# Mutational analysis of a minibinder against a YbjN domain-containing protein

The target was a YbjN domain-containing protein from Rhodopirellula baltica.

Target sequence: MEPFVPAIWNVLHDGGIQRIEGTIPGDIHVHVSIEYLRERFGDEGDTIIVTLFDCDVFSHRLNNAEHAVSDLTAIANESLTILSTEMEGPLCRVFTGVGVLEVRCDGGAISLDSGRNVSLEELISVAEAYLDEWELRSKSSR

Starting binder sequence: MSKKQELFFLKLQLKQQVIKAAKGLSKGKFKNIEEFFKDLVDIFKEIIKKNPEFADEVLDFFKELLLEIIEEFQ

A model of the two together, with the target as the first chain:
């Protein structure tokens, strides 16, 4: 069984991290811009929000850096792209292409910037529909 | 997890690894384009080796990813 939190990050593949709010230790709210998924929900807004509960690790290390950065504003200013996720014990490691975002928390939730709550099953279903339509459109354009 | 969801996550995994390799290409990770495409094929083979029941559907998806990448070279 994939843990809930890595699944969220994987479904948000290609998403851009725009804003990060919260405290460490504590709850973190990550605002992700991923237009082709966000628009499929229909309500007004630009982002999908990942809320991470009781985080005690949230930091980003650039590929050649000696030290990770934990300042949430600094991390958000990197405009990181979510590429892939792996687990290293209790750590969720999110590859960003320029570095690795490490997260350790006690679960997560998904919402839209409109205030609407979204289940993981709903997010997966929307992403499935998009990927199926993309595949069909690609085949049709040949 | 349903079989449809399993396939979705395999396609997503493949897409993620292909994009990672493509970013490596733009940063000079590969000696030439042949080594890049060999890496992509290896990625695909590893996924279907572990998930042989989805081989045909993953291959169809992989073809679409390759075609998109090839268009980027034109």

All structures and binding effects described here were predicted by computation, and none was measured experimentally.

## 1. p.Leu67Gln

Leu67, in binder helix 3, lay against target Arg142. Its replacement with glutamine was predicted to be damaging. The variant could not be placed reliably on the target, so any loss of nonpolar packing along the arginine remained conjecture.

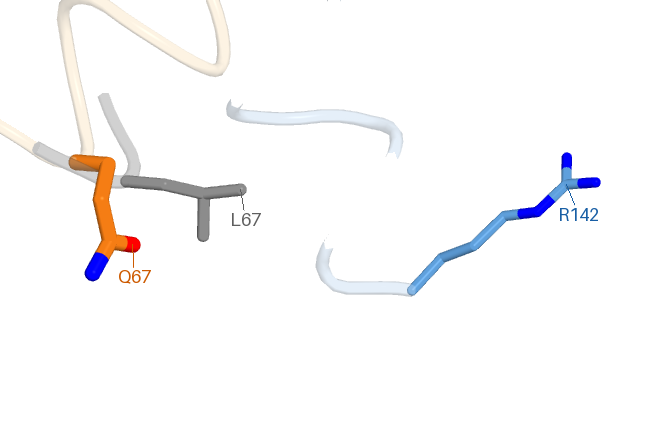
The p.Leu67Gln site beside target Arg142, with the old side chain gray, the new one orange and target residues blue. Dashes in these pictures mark polar contacts in a single prediction; the description keeps to bonds found in a majority of the models.

## 2. p.Lys23Phe

In binder helix 1, Lys23 contacted target Leu83. Phenylalanine here was predicted to be advantageous, and this variant became the parent sequence. The ring rested on target Gly97, whose lack of a side chain may expose backbone suited to a flat aromatic group.

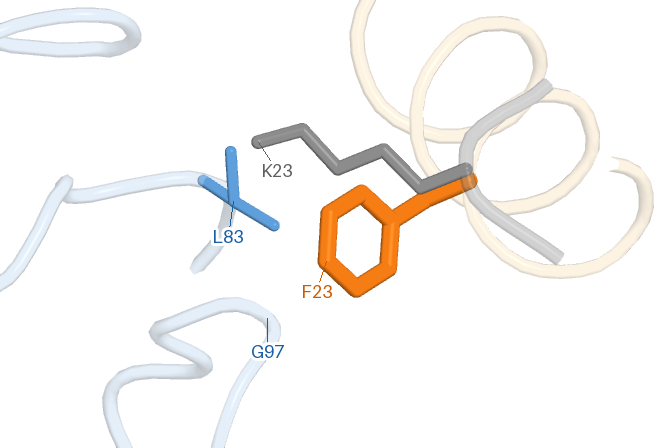
Mutation p.Lys23Phe with target Leu83 and Gly97.

## 3. p.Phe61Val

Binder Phe61, in helix 3, packed against target Leu131, Trp134 and Glu135. Valine was predicted to be severely damaging. No dependable binding mode emerged; the short, branched side chain probably could not reproduce the ring's fit.

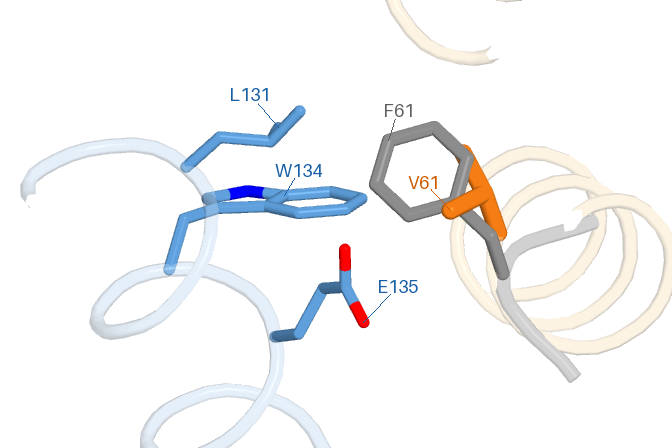
Mutation p.Phe61Val with target Leu131, Trp134 and Glu135.

## 4. p.Leu12Ala

Leu12 of binder helix 1 touched target Asn10. Truncation to alanine had a strongly damaging predicted effect and left the binder's placement uncertain. Leucine's bulk may have filled space at the interface that a methyl group could not.

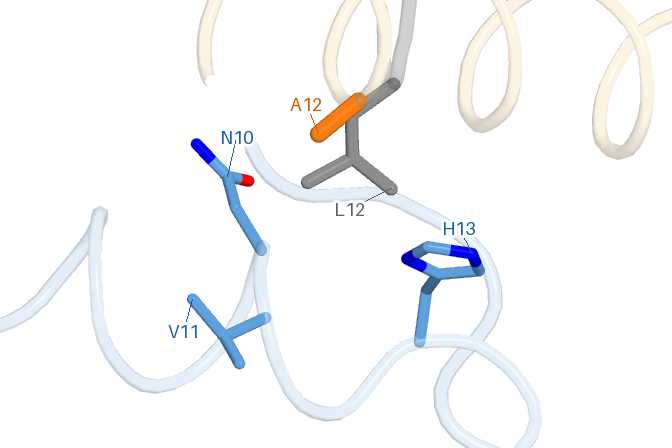
Mutation p.Leu12Ala with target Asn10, Val11 and His13.

## 5. p.Glu64Asp

Glu64, in binder helix 3, lay against target Trp134, Ser138 and Lys139, hydrogen-bonding to Ser138 and forming a salt bridge with Arg142. Aspartate was predicted to be damaging. It paired with target Lys139 and Arg142 but lost the hydrogen bond and sat near the like-charged Glu135, suggesting that reach mattered as well as charge. Elsewhere, binder Asp60 gained a salt bridge to target Lys139, and binder Lys4 lost contact with target Glu128.

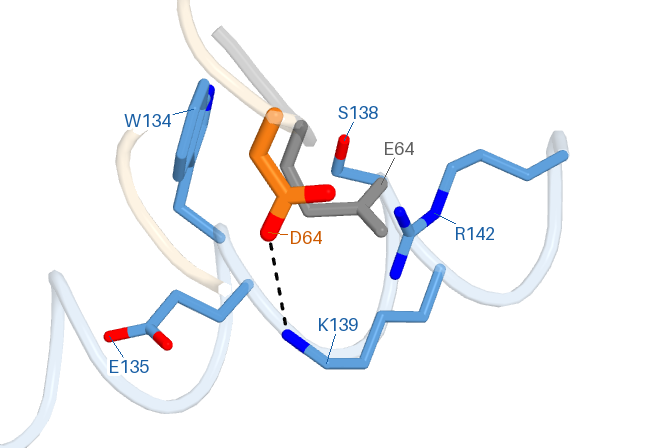
Mutation p.Glu64Asp with target Glu135, Ser138, Lys139 and Arg142.

## 6. p.Lys20Ile, p.Phe61Gln and p.Glu64Met

Binder Lys20, in helix 1, grazed target Phe95, while Phe61 and Glu64 engaged the target helix around Trp134. Together, the mutations were predicted to be damaging. Ile20 only brushed target Leu83 and Ser84, Gln61 made faint contacts, and Met64 packed without the hydrogen bond or salt bridge. The losses in helix 3 were plausible causes, but none was isolated.

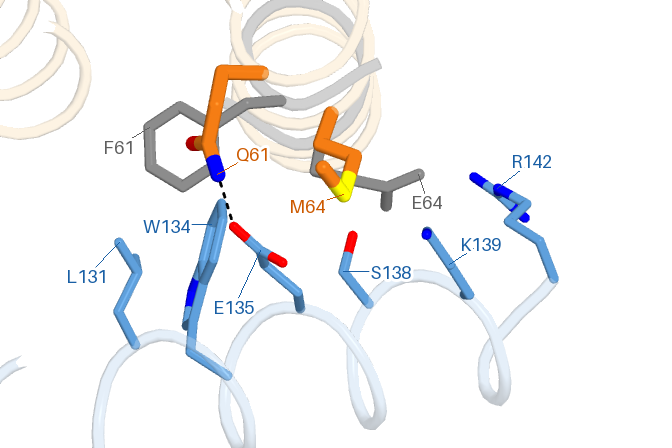
Mutations p.Glu64Met and p.Phe61Gln with target Leu131, Trp134, Ser138 and Arg142.

## 7. p.Phe9Gln, p.Phe61Leu and p.Glu68Lys

Phe9 of binder helix 1 contacted target Val11 and Ile124; Phe61 and Glu68 of helix 3 both met target Trp134. The combination was predicted to be severely damaging and gave no trustworthy complex. Removing two aromatic rings may have cost hydrophobic packing, although the charge reversal could also have contributed.

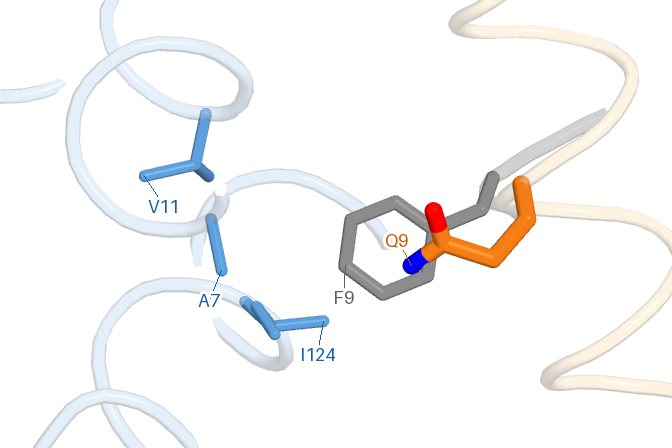
Mutation p.Phe9Gln with target Ala7, Val11 and Ile124.

## 8. p.Ile19Arg, p.Lys20Met and p.Lys29Glu

In binder helix 1, Ile19 rested on target His13 and Lys20 grazed target Phe95; Lys29, in a binder loop, had no consistent target partner. Predicted to be strongly advantageous, all three mutations entered the parent sequence.

Arg19 kept the His13 contact and added a salt bridge to target Asp14, Met20 packed against target Leu83 and Phe95, and Glu29 remained unengaged. Binder Lys15 gained a hydrogen bond to target His13 and a salt bridge to Asp14, while binder Phe9 and Lys11 lost packing on target Val11 and Leu131, respectively. The benefit plausibly came from matching positive charge to an acidic residue and a nonpolar chain to a hydrophobic patch.

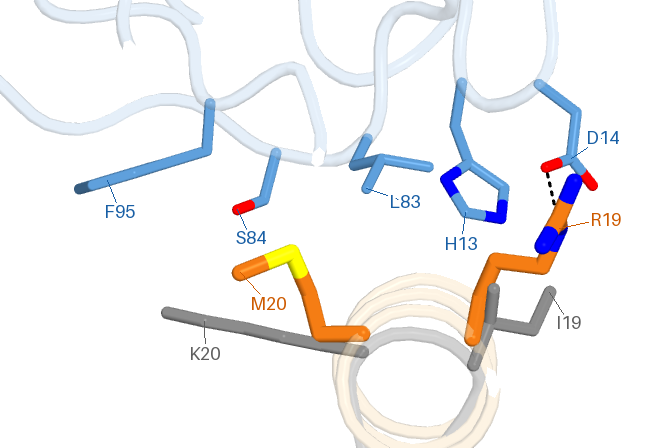
Mutations p.Ile19Arg and p.Lys20Met with target His13, Asp14, Leu83 and Phe95.

## 9. p.Met20Lys

Binder Met20, which spanned target Leu83 and Phe95, was returned to lysine. This reversion was predicted to be damaging. Lysine retained only Phe95, although binder Gln16 gained packing on target Asn10. Methionine thus appeared to account for some of the preceding gain, probably by covering the patch without a charge.

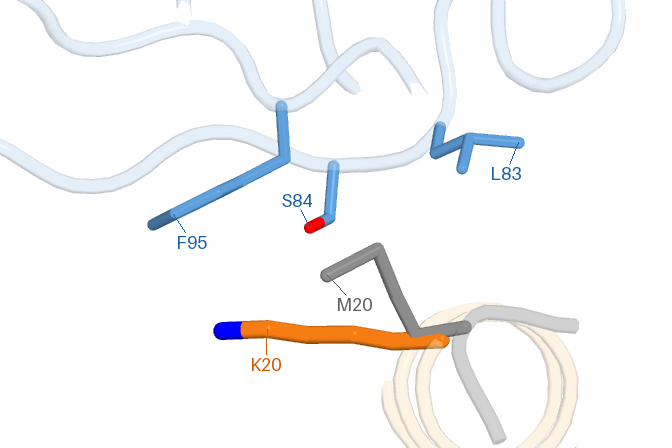
Mutation p.Met20Lys with target Leu83, Ser84 and Phe95.

## 10. p.Phe61Trp

Tryptophan replaced binder Phe61 against target Leu131, Trp134 and Glu135. The predicted effect was severely damaging. All three contacts persisted, while binder Glu64 lost packing on target Ser138 and binder Asp60 paired with target Lys139. The larger ring may have shifted its neighbors, but the contacts did not explain so large a penalty.

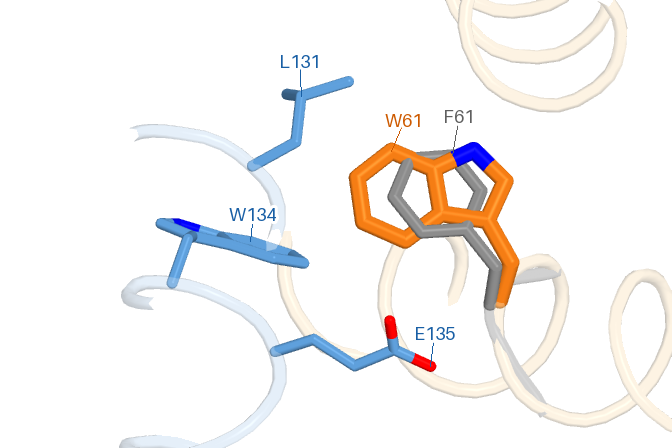
Mutation p.Phe61Trp with target Leu131, Trp134 and Glu135.

## 11. p.Leu65Val

Leu65 of binder helix 3 leaned on target Trp134. Shortening it to valine was predicted to be damaging. Val65 scarcely reached the indole ring, suggesting that length mattered, and binder Lys15 also lost its packing and hydrogen bond with target His13.

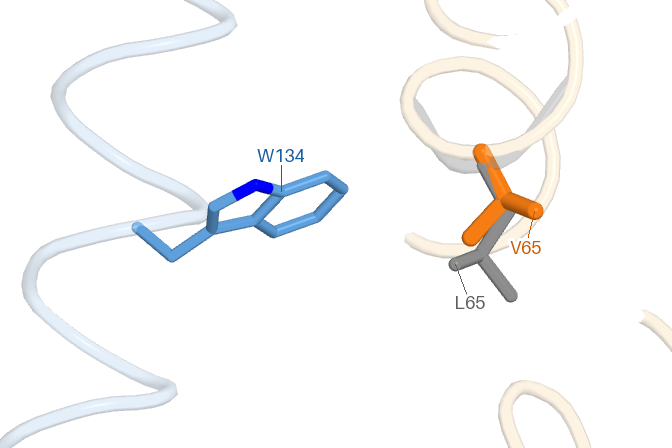
Mutation p.Leu65Val with target Trp134.

## 12. p.Phe61Leu

Binder Phe61, in contact with target Leu131, Trp134 and Glu135, was changed to leucine on its own. This was predicted to be strongly damaging. Leu61 lost target Leu131, which binder Lys11 now touched, and binder Glu64 and Leu65 lost packing on target Lys139 and Trp134, respectively. Hydrophobicity alone seemed insufficient without phenylalanine's shape.

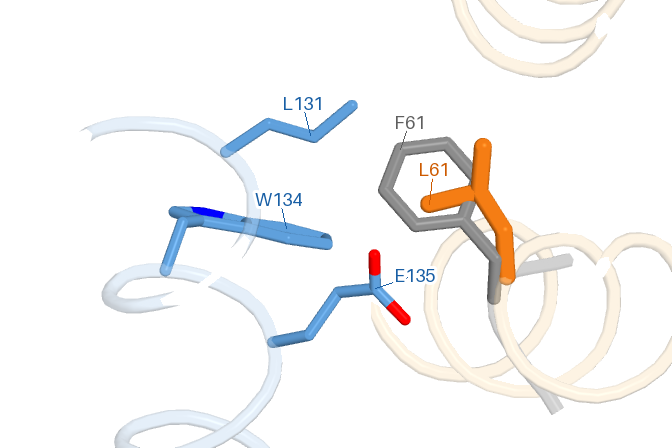
Mutation p.Phe61Leu with target Leu131, Trp134 and Glu135.

## 13. p.Met20Leu

Binder Met20 covered the target strand residues Leu83 and Phe95. Leucine was predicted to be tolerated, with an essentially neutral effect, and the parent sequence kept methionine. Leu20 contacted only Leu83. Since lysine had kept only Phe95 and fared worse, nonpolar contact with Leu83 seemed the more useful feature.

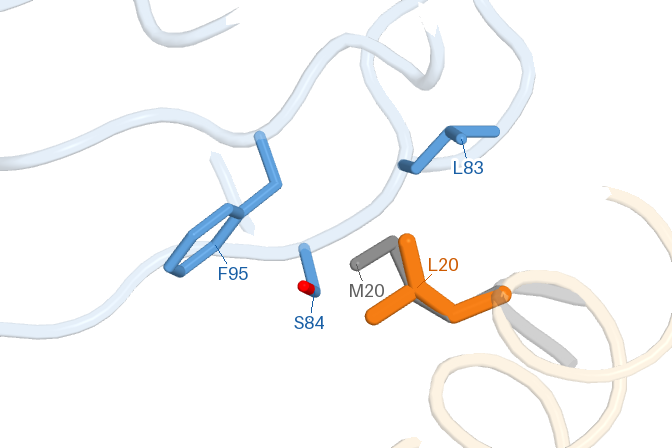
Mutation p.Met20Leu with target Leu83, Ser84 and Phe95.

## 14. p.Glu68Ile

Binder Glu68 made only marginal contact with target Trp134. Isoleucine at this position was predicted to be damaging. It packed against Trp134 while binder Leu65 ceased to, so the new contact may have displaced a more useful one.

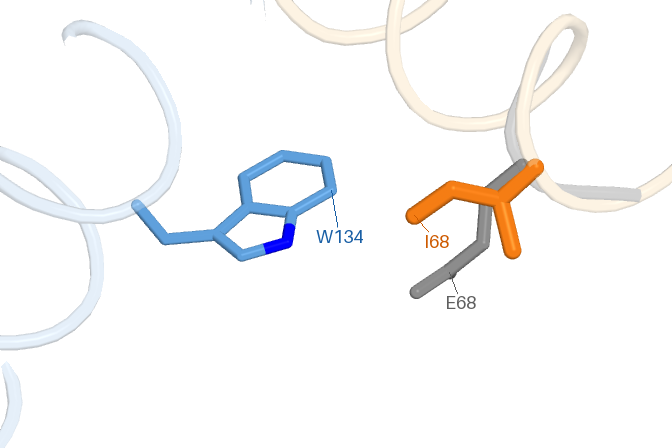
Mutation p.Glu68Ile with target Trp134.

## 15. p.Phe8Asp

Phe8, in binder helix 1, sat against target Ile124, Ala127, Glu128 and Leu131. Aspartate was predicted to be severely damaging, and no reliable complex was obtained. A small acid would probably leave this largely nonpolar surface uncovered and repel Glu128.

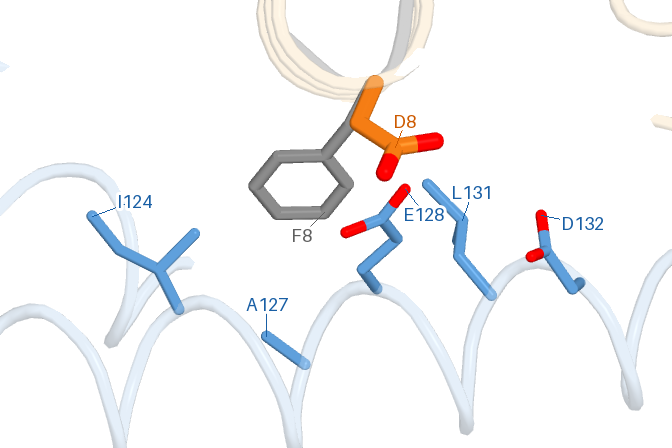
Mutation p.Phe8Asp, overlaid on the parent's pose, with target Ile124, Ala127, Glu128 and Leu131.

## 16. p.Phe9Met, p.Lys27Arg and p.Phe61Tyr

In binder helix 1, Phe9 contacted target Ile124 and Lys27 skimmed target Val98; binder Phe61 met target Leu131, Trp134 and Glu135. The triple mutation had a strongly damaging predicted effect.

Met9 only brushed target Glu2, and Arg27 grazed target Asn63 and Gly97. Tyr61 kept the ring's contacts, but binder Glu64 and Leu65 lost packing on target Ser138 and Trp134. Binder Lys11 and Asp60 gained contacts with target Leu131 and Lys139. A poorly accommodated hydroxyl or the lost Ile124 contact could have been responsible; the effects were not separable.

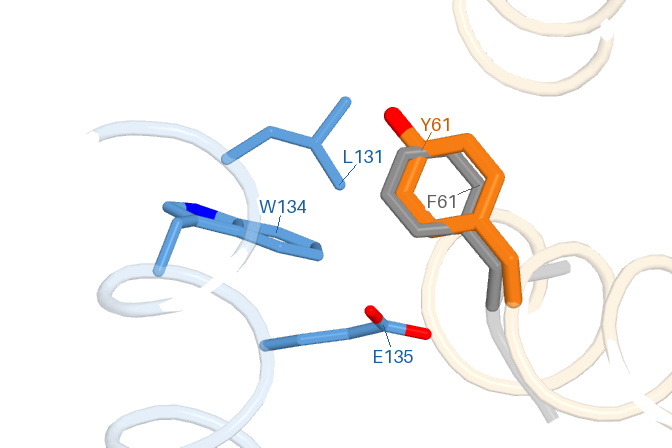
Mutation p.Phe61Tyr with target Leu131, Trp134 and Glu135.

## 17. p.Lys27Asn

Binder Lys27 lightly touched target Val98. Asparagine was predicted to be advantageous and was adopted into the parent sequence. Asn27 only skimmed target Gly97, but binder Phe23 gained packing on target Leu83. The benefit may therefore have been indirect, with a shorter neighbor letting the ring settle.

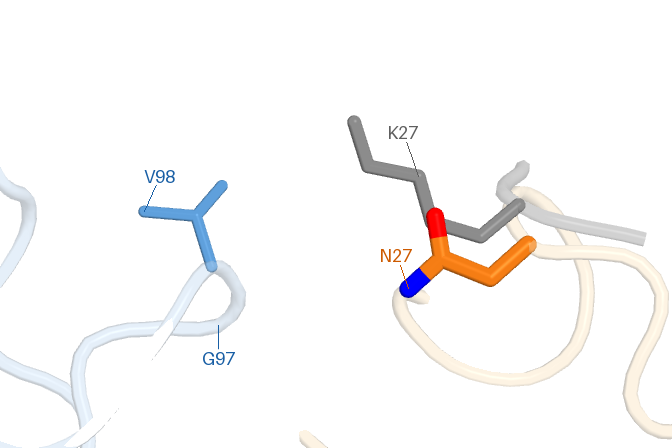
Mutation p.Lys27Asn with target Gly97 and Val98.

## 18. p.Phe8Gln, p.Lys11Glu and p.Gln16His

Along binder helix 1, Phe8 covered the target surface around Ile124 and Leu131, Lys11 paired with target Glu135, and Gln16 hydrogen-bonded to target Asn10, including its backbone, while touching His13 and Ser84. Changing all three was predicted to be severely damaging. With no credible placement of the binder, lost packing, charge repulsion and broken hydrogen bonds all remained possible causes.

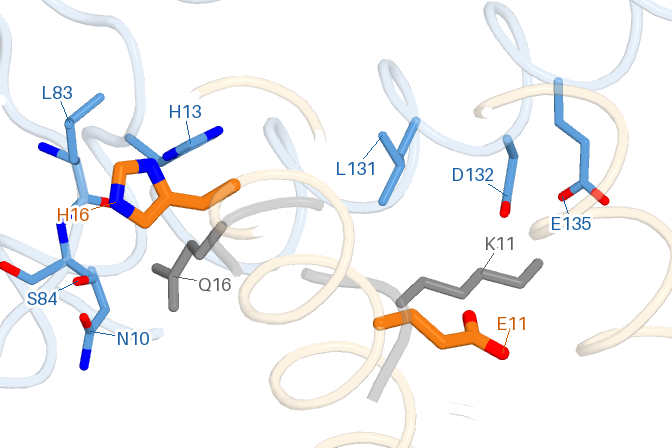
Mutations p.Gln16His and p.Lys11Glu, overlaid on the parent's pose, with target Asn10, His13, Ser84 and Glu135.

## Final design and target preferences

The best design was variant 17, carrying p.Ile19Arg, p.Lys20Met, p.Lys23Phe, p.Lys27Asn and p.Lys29Glu. Its interface was modeled with confidence, and it was predicted to be far better than the starting binder.

Final binder sequence: MSKKQELFFLKLQLKQQVRMAAFGLSNGEFKNIEEFFKDLVDIFKEIIKKNPEFADEVLDFFKELLLEIIEEFQ

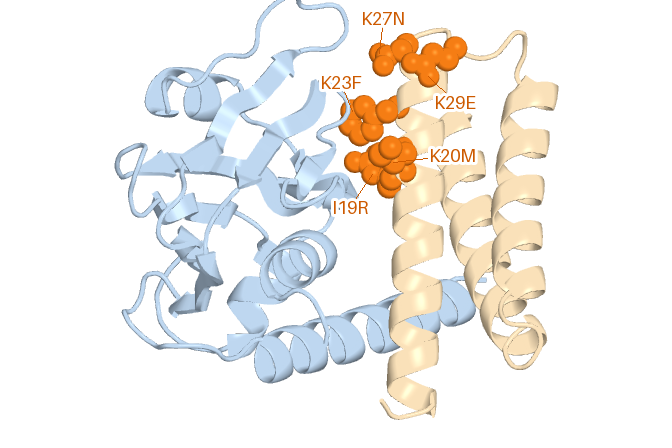
The final complex, with the target pale blue, the binder pale orange and side chains that differ from the start as orange spheres.

In binder helix 1, the predictions favored a large hydrophobic residue at 8 against target Ile124 and Leu131, leucine over alanine at 12, methionine or leucine at 20 on target Leu83, phenylalanine at 23 over target Gly97, and asparagine over lysine at 27. The favored design also paired binder Lys15 and Arg19 with target Asp14, Lys11 with target Glu135, and Gln16 with target Asn10, although none of these was tested alone.

In binder helix 3, the predictions favored phenylalanine specifically at 61, glutamate at 64 to reach target Ser138 and Arg142, and leucines at 65 and 67 against target Trp134 and Arg142. They disfavored both smaller and larger residues at 61, shorter ones at 64 and 65, isoleucine at 68, and charged side chains on the hydrophobic patches facing positions 8 and 20.